Nanobody substitutions on the strand face of a Clostridium ErfK/YbiS/YcfS/YnhG family protein

The surface covered here is mostly the exposed face of a few strands, edged by short loops. It is a mixed patch: bulky aromatic and aliphatic side chains sit next to asparagines, a glutamine, lysines and an aspartate. The target is an ErfK/YbiS/YcfS/YnhG family protein from Clostridium, and the sequence below may be only one domain of it. The binder is a nanobody (VHH). Every structure and every effect on binding described here comes from computation, not from a measurement at the bench.

Target sequence: MSLTKEFLCSTGVNGKETPKGTFTVQNKGDWFYTDKYDQGGKYWVGFKGNYLFHSVPFDKEQKKIVDTTLGKPASHGCIRLKVDESKWVYDNVPIGSKVIVK

Starting binder sequence: QVQLVESGGGLVQAGGSLRLSCTASGRTSGLAFMAWFRQAPGKEREFLATVDLDSGKTYYMDSVKGRFTISRDKGKNTVYLQMDSLKPEDTAVYYCTANEKNRPFDRYWGQGTQVTVSS

Numbering simply counts along each chain as shown, not by an antibody scheme. In the starting model, binder F33 (CDR1) packs against target N27, K28 and I95, and binder Y59 (CDR2) also touches I95. The framework residues F37, F47 and M61 reach target T24 and Q26. The rest is CDR3: N99 hydrogen-bonds to target N27, K101 forms a salt bridge with target D30, N102 lies on target W31, P104 sits on target F32, W44 and L52, F105 packs among target F32, T34, N50, L52 and C78, and R107 hydrogen-bonds to target Q26.

1. With Y59K, the predicted affinity of the binder for the target falls sharply. Y59 is in CDR2, where its ring packs on target I95. The model finds no reliable placement for the lysine, so there are no new contacts to read. A likely reason is that a charged, flexible chain is a poor substitute for an aromatic ring beside an isoleucine. The starting design remains the best design so far.

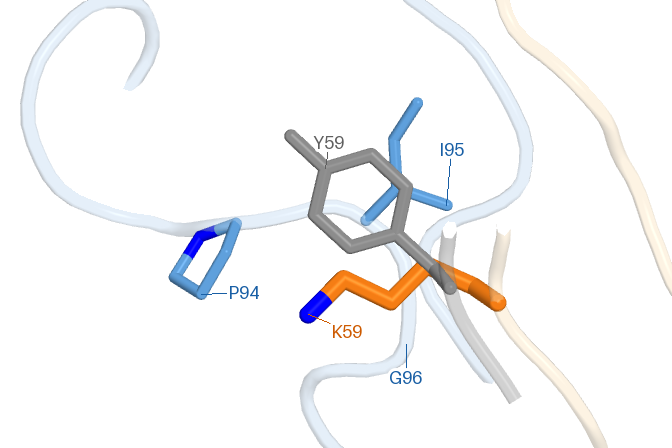
Close-up of Y59K, with the old side chain in gray, the new one in orange and target residues P94, I95 and G96 in blue. In every panel, a dashed line is a polar contact in that particular model; the text follows the consensus of the predictions, so the two can differ.

2. If N102W is made, the binder is predicted to bind the target about equally well. N102, in CDR3, packs on target W31. The tryptophan keeps that contact and adds a hydrogen bond to target D30, while binder N99 loses its packing on target N27. The gain and the loss may roughly cancel. The substitution is not carried forward.

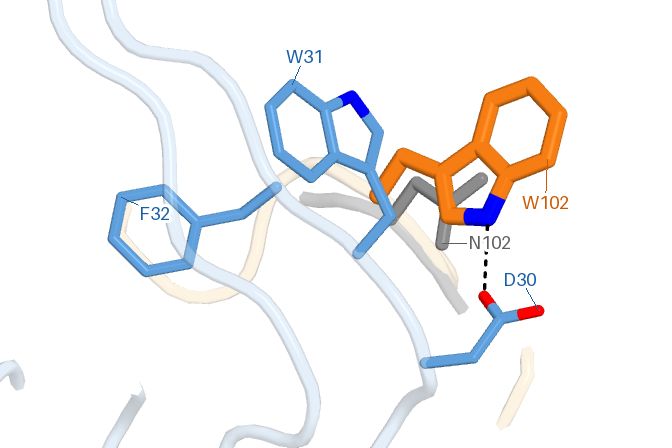
Close-up of N102W with target residues D30, W31 and F32.

3. Introducing T50Y into the binder decreases its predicted affinity for the target. T50 is a small CDR2 residue that makes only slight contact with target Q26 and I95. The tyrosine has no dependable modelled position, so the contacts don't explain the loss. One possibility is that the larger side chain is hard to fit here. T50 stays.

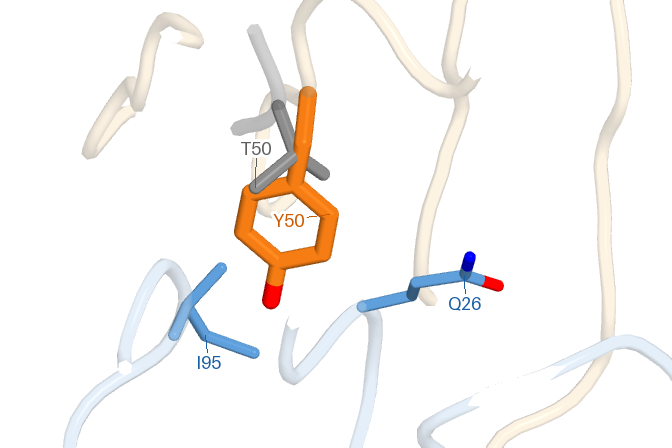
Close-up of T50Y with target residues Q26 and I95.

4. Our model suggests that F105E strongly hinders recognition of the target. F105, in CDR3, packs among target F32, T34, N50, L52 and C78. The model cannot settle where the glutamate goes. The probable problem is a negative charge in place of a greasy ring, in surroundings that include a phenylalanine and a leucine. F105 is kept.

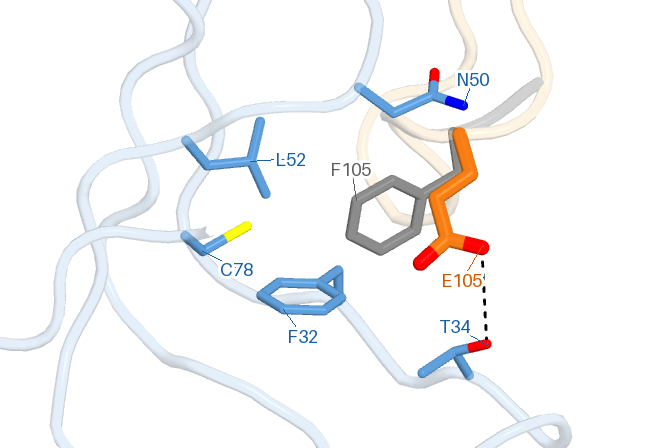
Close-up of F105E with target residues F32, T34, N50, L52 and C78.

5. In comparison to the best design so far, the binder carrying F105N shows a large predicted loss of affinity for the target. The phenylalanine's five contacts are the same as before, and the asparagine's position is too uncertain to say what replaces them. Asparagine is uncharged, so charge cannot be the whole story at this position; smaller size and greater polarity probably both count against it. The design is dropped.

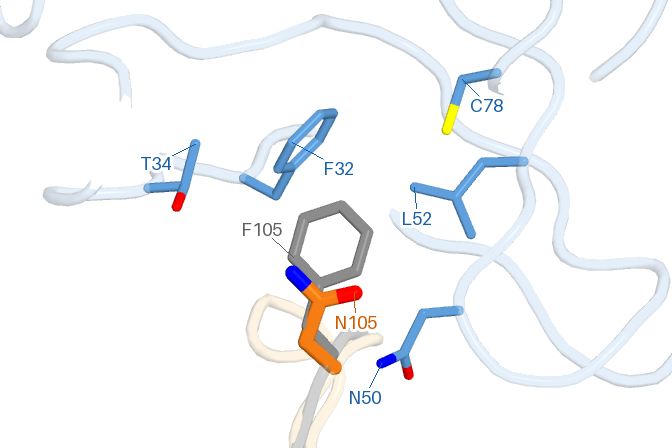
Close-up of F105N with target residues F32, T34, N50, L52 and C78.

6. The N99Q variant's predicted binding to the target parallels the best design so far. N99, in CDR3, both hydrogen-bonds to and packs on target N27. Glutamine does the same two things. It carries the same amide group on a slightly longer chain, which fits with the lack of change. N99 stays in place.

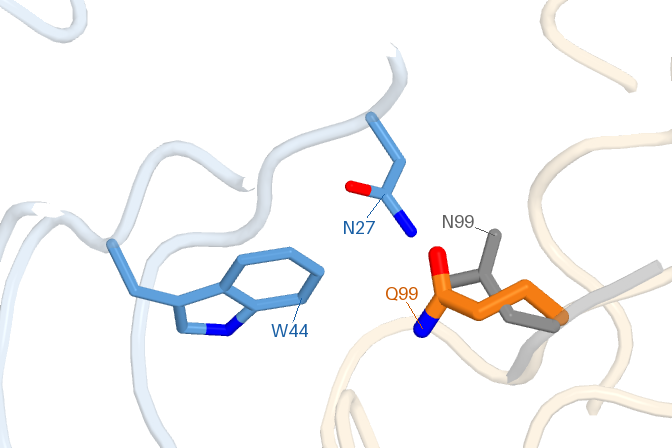
Close-up of N99Q with target residues N27 and W44.

7. With F105L, the predicted affinity of the binder for the target drops a long way. Leucine is greasy like phenylalanine, but the model gives it no trustworthy position among the target residues that F105 contacts. Hydrophobicity alone therefore seems insufficient here, and the size or flatness of the aromatic ring may matter too. F105 is retained.

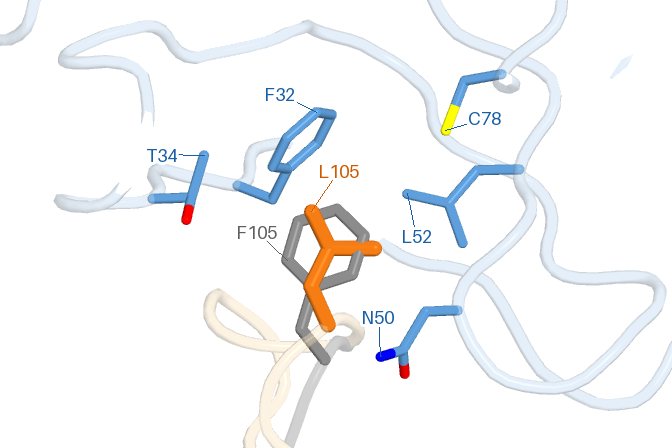
Close-up of F105L with target residues F32, T34, N50, L52 and C78.

8. If F33W is made, the binder is predicted to bind the target better. F33, in CDR1, packs on target N27, K28 and I95. The tryptophan still packs on N27 and I95, and its side chain now hydrogen-bonds to the backbone of K28. Binder F47 also picks up contact with I95, while N99 loses its packing on N27. Tryptophan offers a large aromatic surface plus a polar N–H, which suits a spot that is part greasy, part polar. F33W is carried forward, and this is the new best design so far.

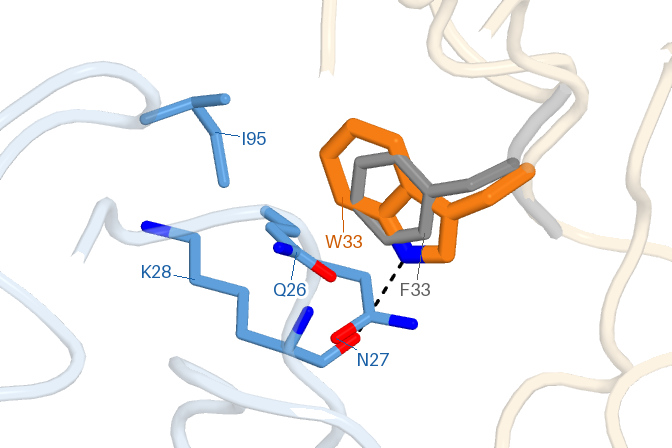
Close-up of F33W with target residues Q26, N27, K28 and I95.

9. Introducing N99L into the binder, on top of F33W, increases its predicted affinity for the target. N99 was hydrogen-bonding to target N27. L99 gives that up and packs on N27 and target W44 instead. There are costs elsewhere: binder F37 and R107 lose their contacts with target Q26, and F47 loses I95. The likely benefit is greasy contact with the tryptophan. N99L is kept, so the best design so far now carries F33W and N99L.

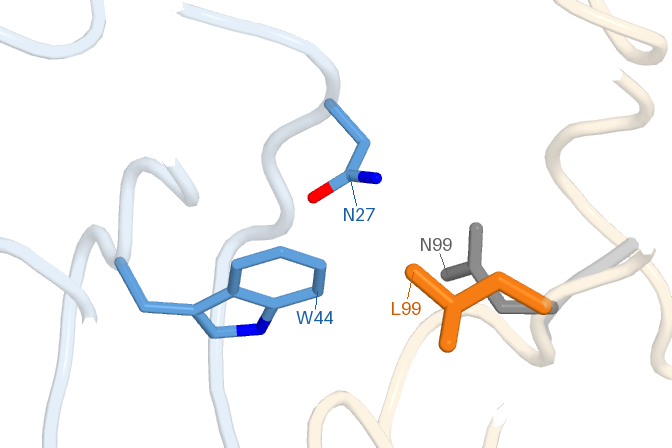
Close-up of N99L with target residues N27 and W44.

10. Our model suggests that W33E strongly hinders recognition of the target. W33 packs on target N27 and I95 and hydrogen-bonds to the backbone of K28. E33 keeps only N27, which it both touches and hydrogen-bonds. Nearby, L99 loses its contacts with N27 and W44. A charged side chain with no aromatic surface probably cannot make up for the lost packing. W33 stays.

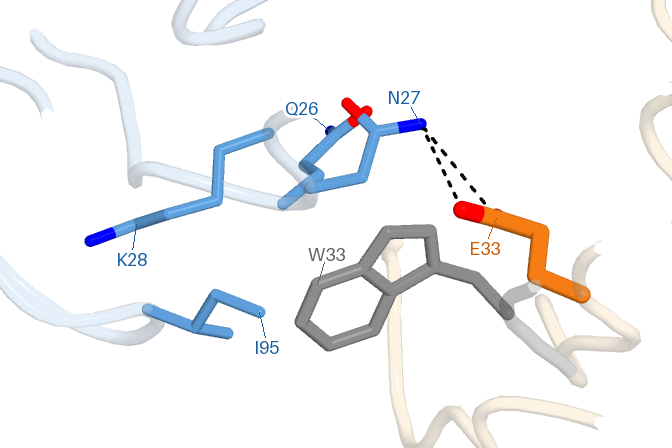
Close-up of W33E with target residues Q26, N27, K28 and I95.

11. In comparison to the best design so far, the binder carrying F105S shows a large predicted loss of affinity for the target. Of the five target residues F105 packs on, S105 touches only N50. Binder W33 gains contact with K28 and F47 with I95, but these do not appear to compensate. Serine is probably too small and too polar to replace the ring. F105 is kept.

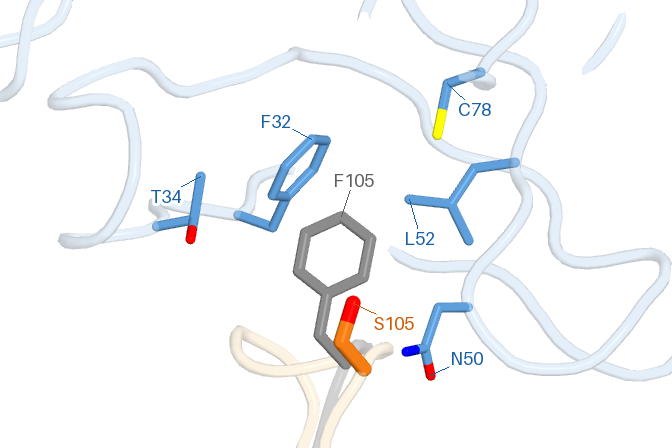
Close-up of F105S with target residues F32, T34, N50, L52 and C78.

12. The P104I variant's predicted binding to the target underperforms the best design so far. P104, in CDR3, packs on target F32, W44 and L52. Isoleucine holds on to F32 and W44 but loses L52, and binder N102 comes away from W31. W33, F37 and F47 each gain a contact, with K28, Q26 and I95 respectively. The CDR3 losses may outweigh those gains. P104 remains.

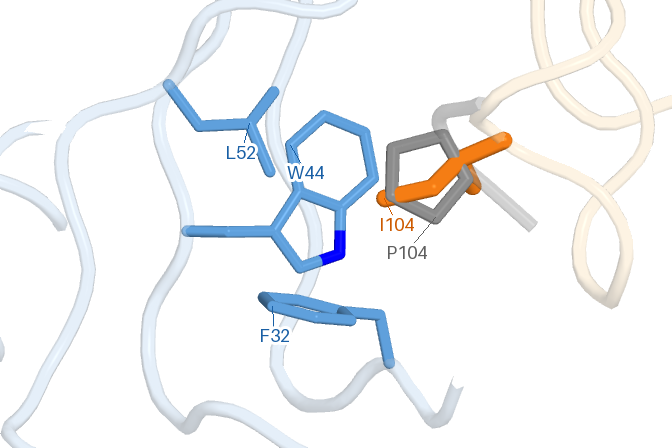
Close-up of P104I with target residues F32, W44 and L52.

13. With Y59N, the predicted affinity of the binder for the target falls. Asparagine still packs on target I95, as the tyrosine did. Two contacts even appear elsewhere: a salt bridge from binder E44 to target K48, and packing of binder K101 on target G29. On contacts alone this should not look worse, so the cause is unclear. Y59 stays for now.

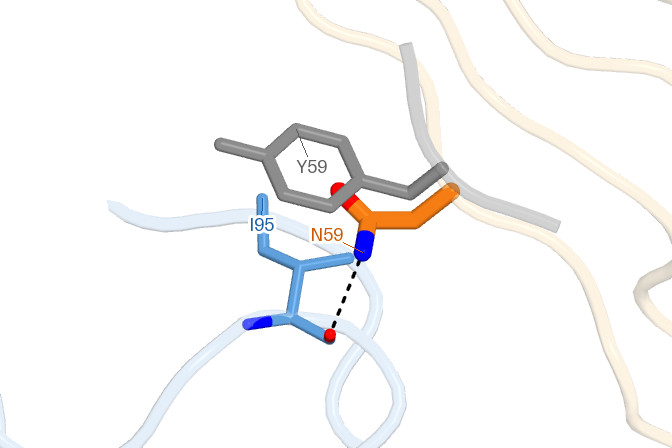
Close-up of Y59N with target residue I95.

14. If P104L is made, the binder is predicted to bind the target much worse. Proline's contacts are with target F32, W44 and L52, and the leucine cannot be placed with any certainty. Leucine is just as greasy, so the trouble may lie in losing proline's compact, rigid shape. P104 is kept.

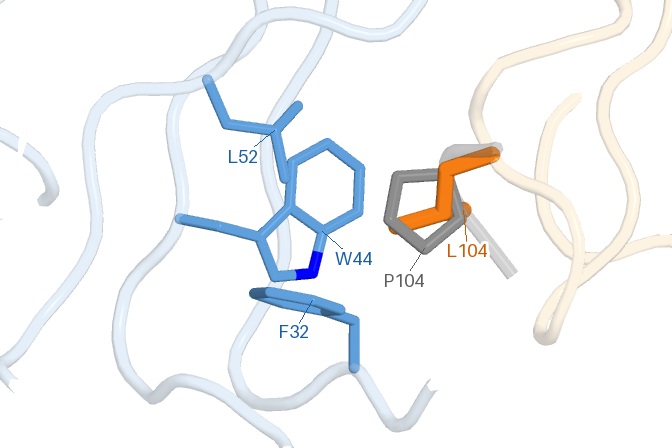
Close-up of P104L with target residues F32, W44 and L52.

15. Introducing L99G into the binder greatly decreases its predicted affinity for the target. L99 packs on target N27 and W44; glycine has no side chain and makes no lasting contact. F37 regains Q26, and F47 and T50 gain I95, but W33 loses both I95 and its hydrogen bond to the backbone of K28. The simplest inference is that a side chain is needed at 99. L99 stays.

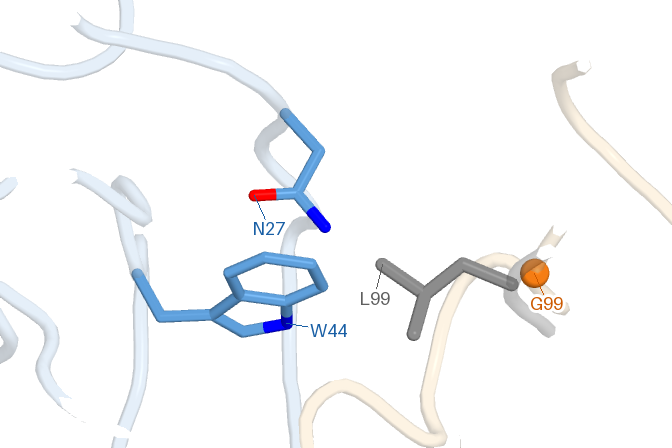
Close-up of L99G with target residues N27 and W44.

16. Our model suggests that F105I severely hinders recognition of the target. Isoleucine packs on target T34 and N50, and its own backbone hydrogen-bonds to N50, but contact with F32, L52 and C78 is gone. Binder N102 also loses W31. A branched aliphatic chain, though greasy, apparently covers too little of what the ring covered. F105 is retained.

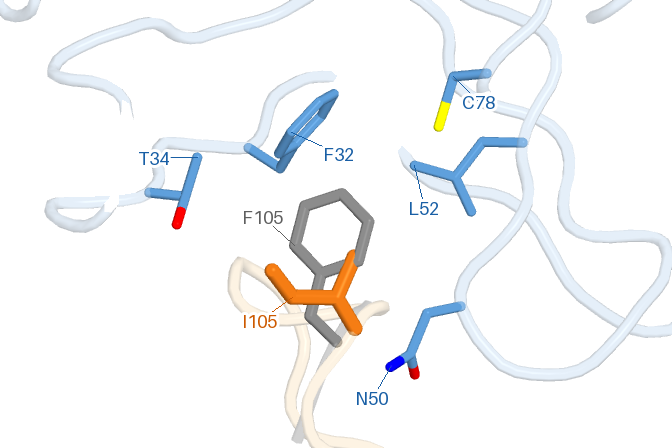
Close-up of F105I with target residues F32, T34, N50, L52 and C78.

17. In comparison to the best design so far, the binder carrying Y59G shows a predicted gain in affinity for the target. The tyrosine's packing on target I95 shrinks to a faint touch on I95 and G96. Binder T50 now packs on target Q26 and hydrogen-bonds to its backbone, and W33 gains K28. M61 loses T24, and L99 loses W44. The new T50 contacts may repay the loss, though this does not explain why asparagine did poorly at 59. Y59G is carried forward, joining F33W and N99L in the best design so far.

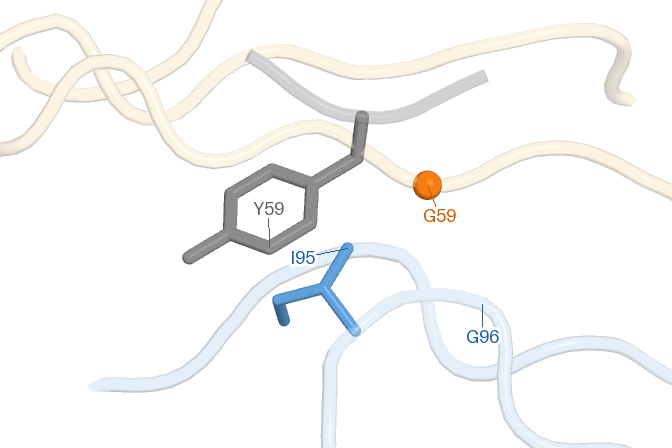
Close-up of Y59G with target residues I95 and G96.

18. The P104F variant's predicted binding to the target falls far short of the best design so far. The proline sits on target F32, W44 and L52, two of them aromatic, yet the phenylalanine gets no convincing position there. Added aromatic surface does not help, perhaps because the ring is too bulky for the space proline fills. P104 stays.

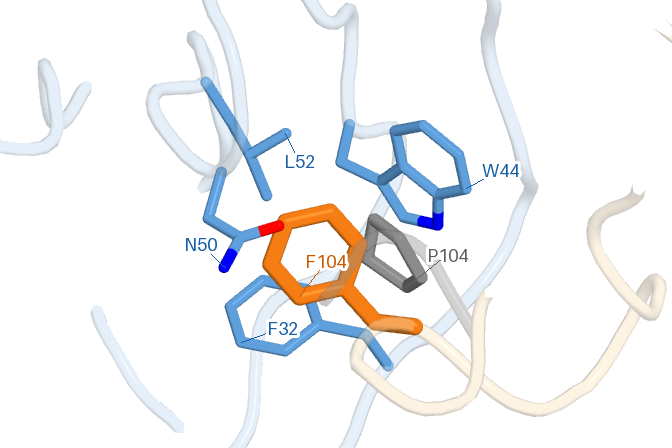
Close-up of P104F with target residues F32, W44, N50 and L52.

19. With P104Y, the predicted affinity of the binder for the target falls steeply. Here too the new side chain's position is unresolved, so its contacts cannot be compared with the proline's. Tyrosine is another large ring, and size is again the likeliest objection. P104 is kept, and the best design so far is unchanged.

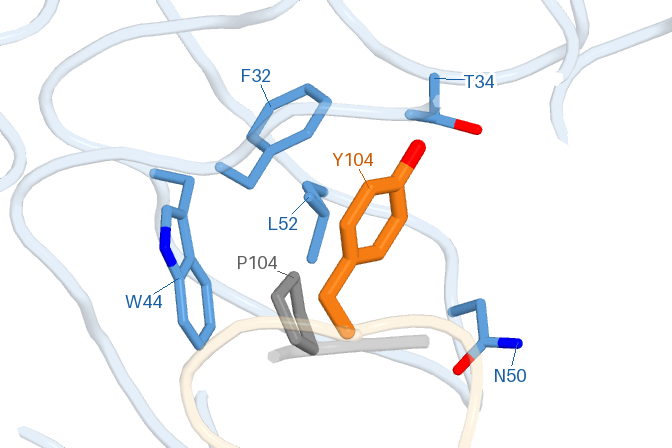
Close-up of P104Y with target residues F32, T34, W44, N50 and L52.

The best design overall is therefore the one carrying F33W, N99L and Y59G. It is predicted to bind far better than the starting design, and its modelled interface is a confident one.

Final binder sequence: QVQLVESGGGLVQAGGSLRLSCTASGRTSGLAWMAWFRQAPGKEREFLATVDLDSGKTGYMDSVKGRFTISRDKGKNTVYLQMDSLKPEDTAVYYCTALEKNRPFDRYWGQGTQVTVSS

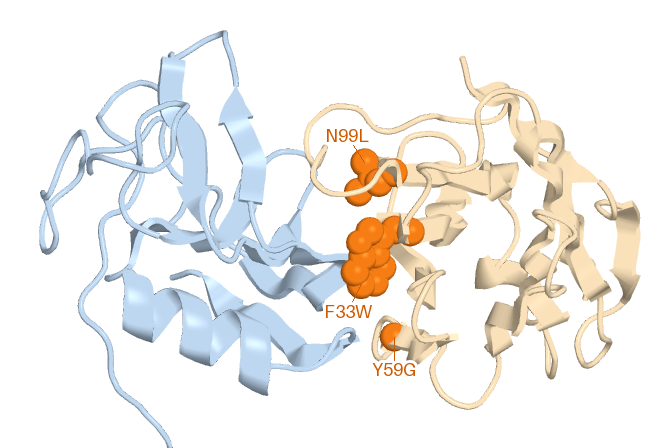
The whole final complex, with the target in pale blue, the binder in pale orange and the side chains that differ from the start as orange spheres.

So what does this target want from a binder? The predictions favor a CDR3 whose F105 and P104 cover the greasy patch around target F32, W44 and L52. At 105, keep phenylalanine: acidic, polar and aliphatic replacements all do far worse. At 104, keep proline: isoleucine is worse, and leucine, phenylalanine and tyrosine are far worse.

At 33, a large aromatic suits target N27, K28 and I95, with tryptophan preferred to phenylalanine and glutamate to be avoided. At 99, leucine is favored, asparagine and glutamine look interchangeable, and glycine gives up too much.

Position 59 is harder to read. Glycine beats tyrosine, while asparagine and lysine do worse, so neither size nor polarity gives a tidy rule; lysine was also tried in an earlier background. At 50, keep the small threonine, which in the final model hydrogen-bonds to the backbone of target Q26. At 102, asparagine serves well, hydrogen-bonding to target D30, W31 and W44 in the final model, and tryptophan was about as good in the starting design.

In short, the predictions favor greasy, well-fitted side chains at the center, a large aromatic near I95, and no charge at 33 or 105.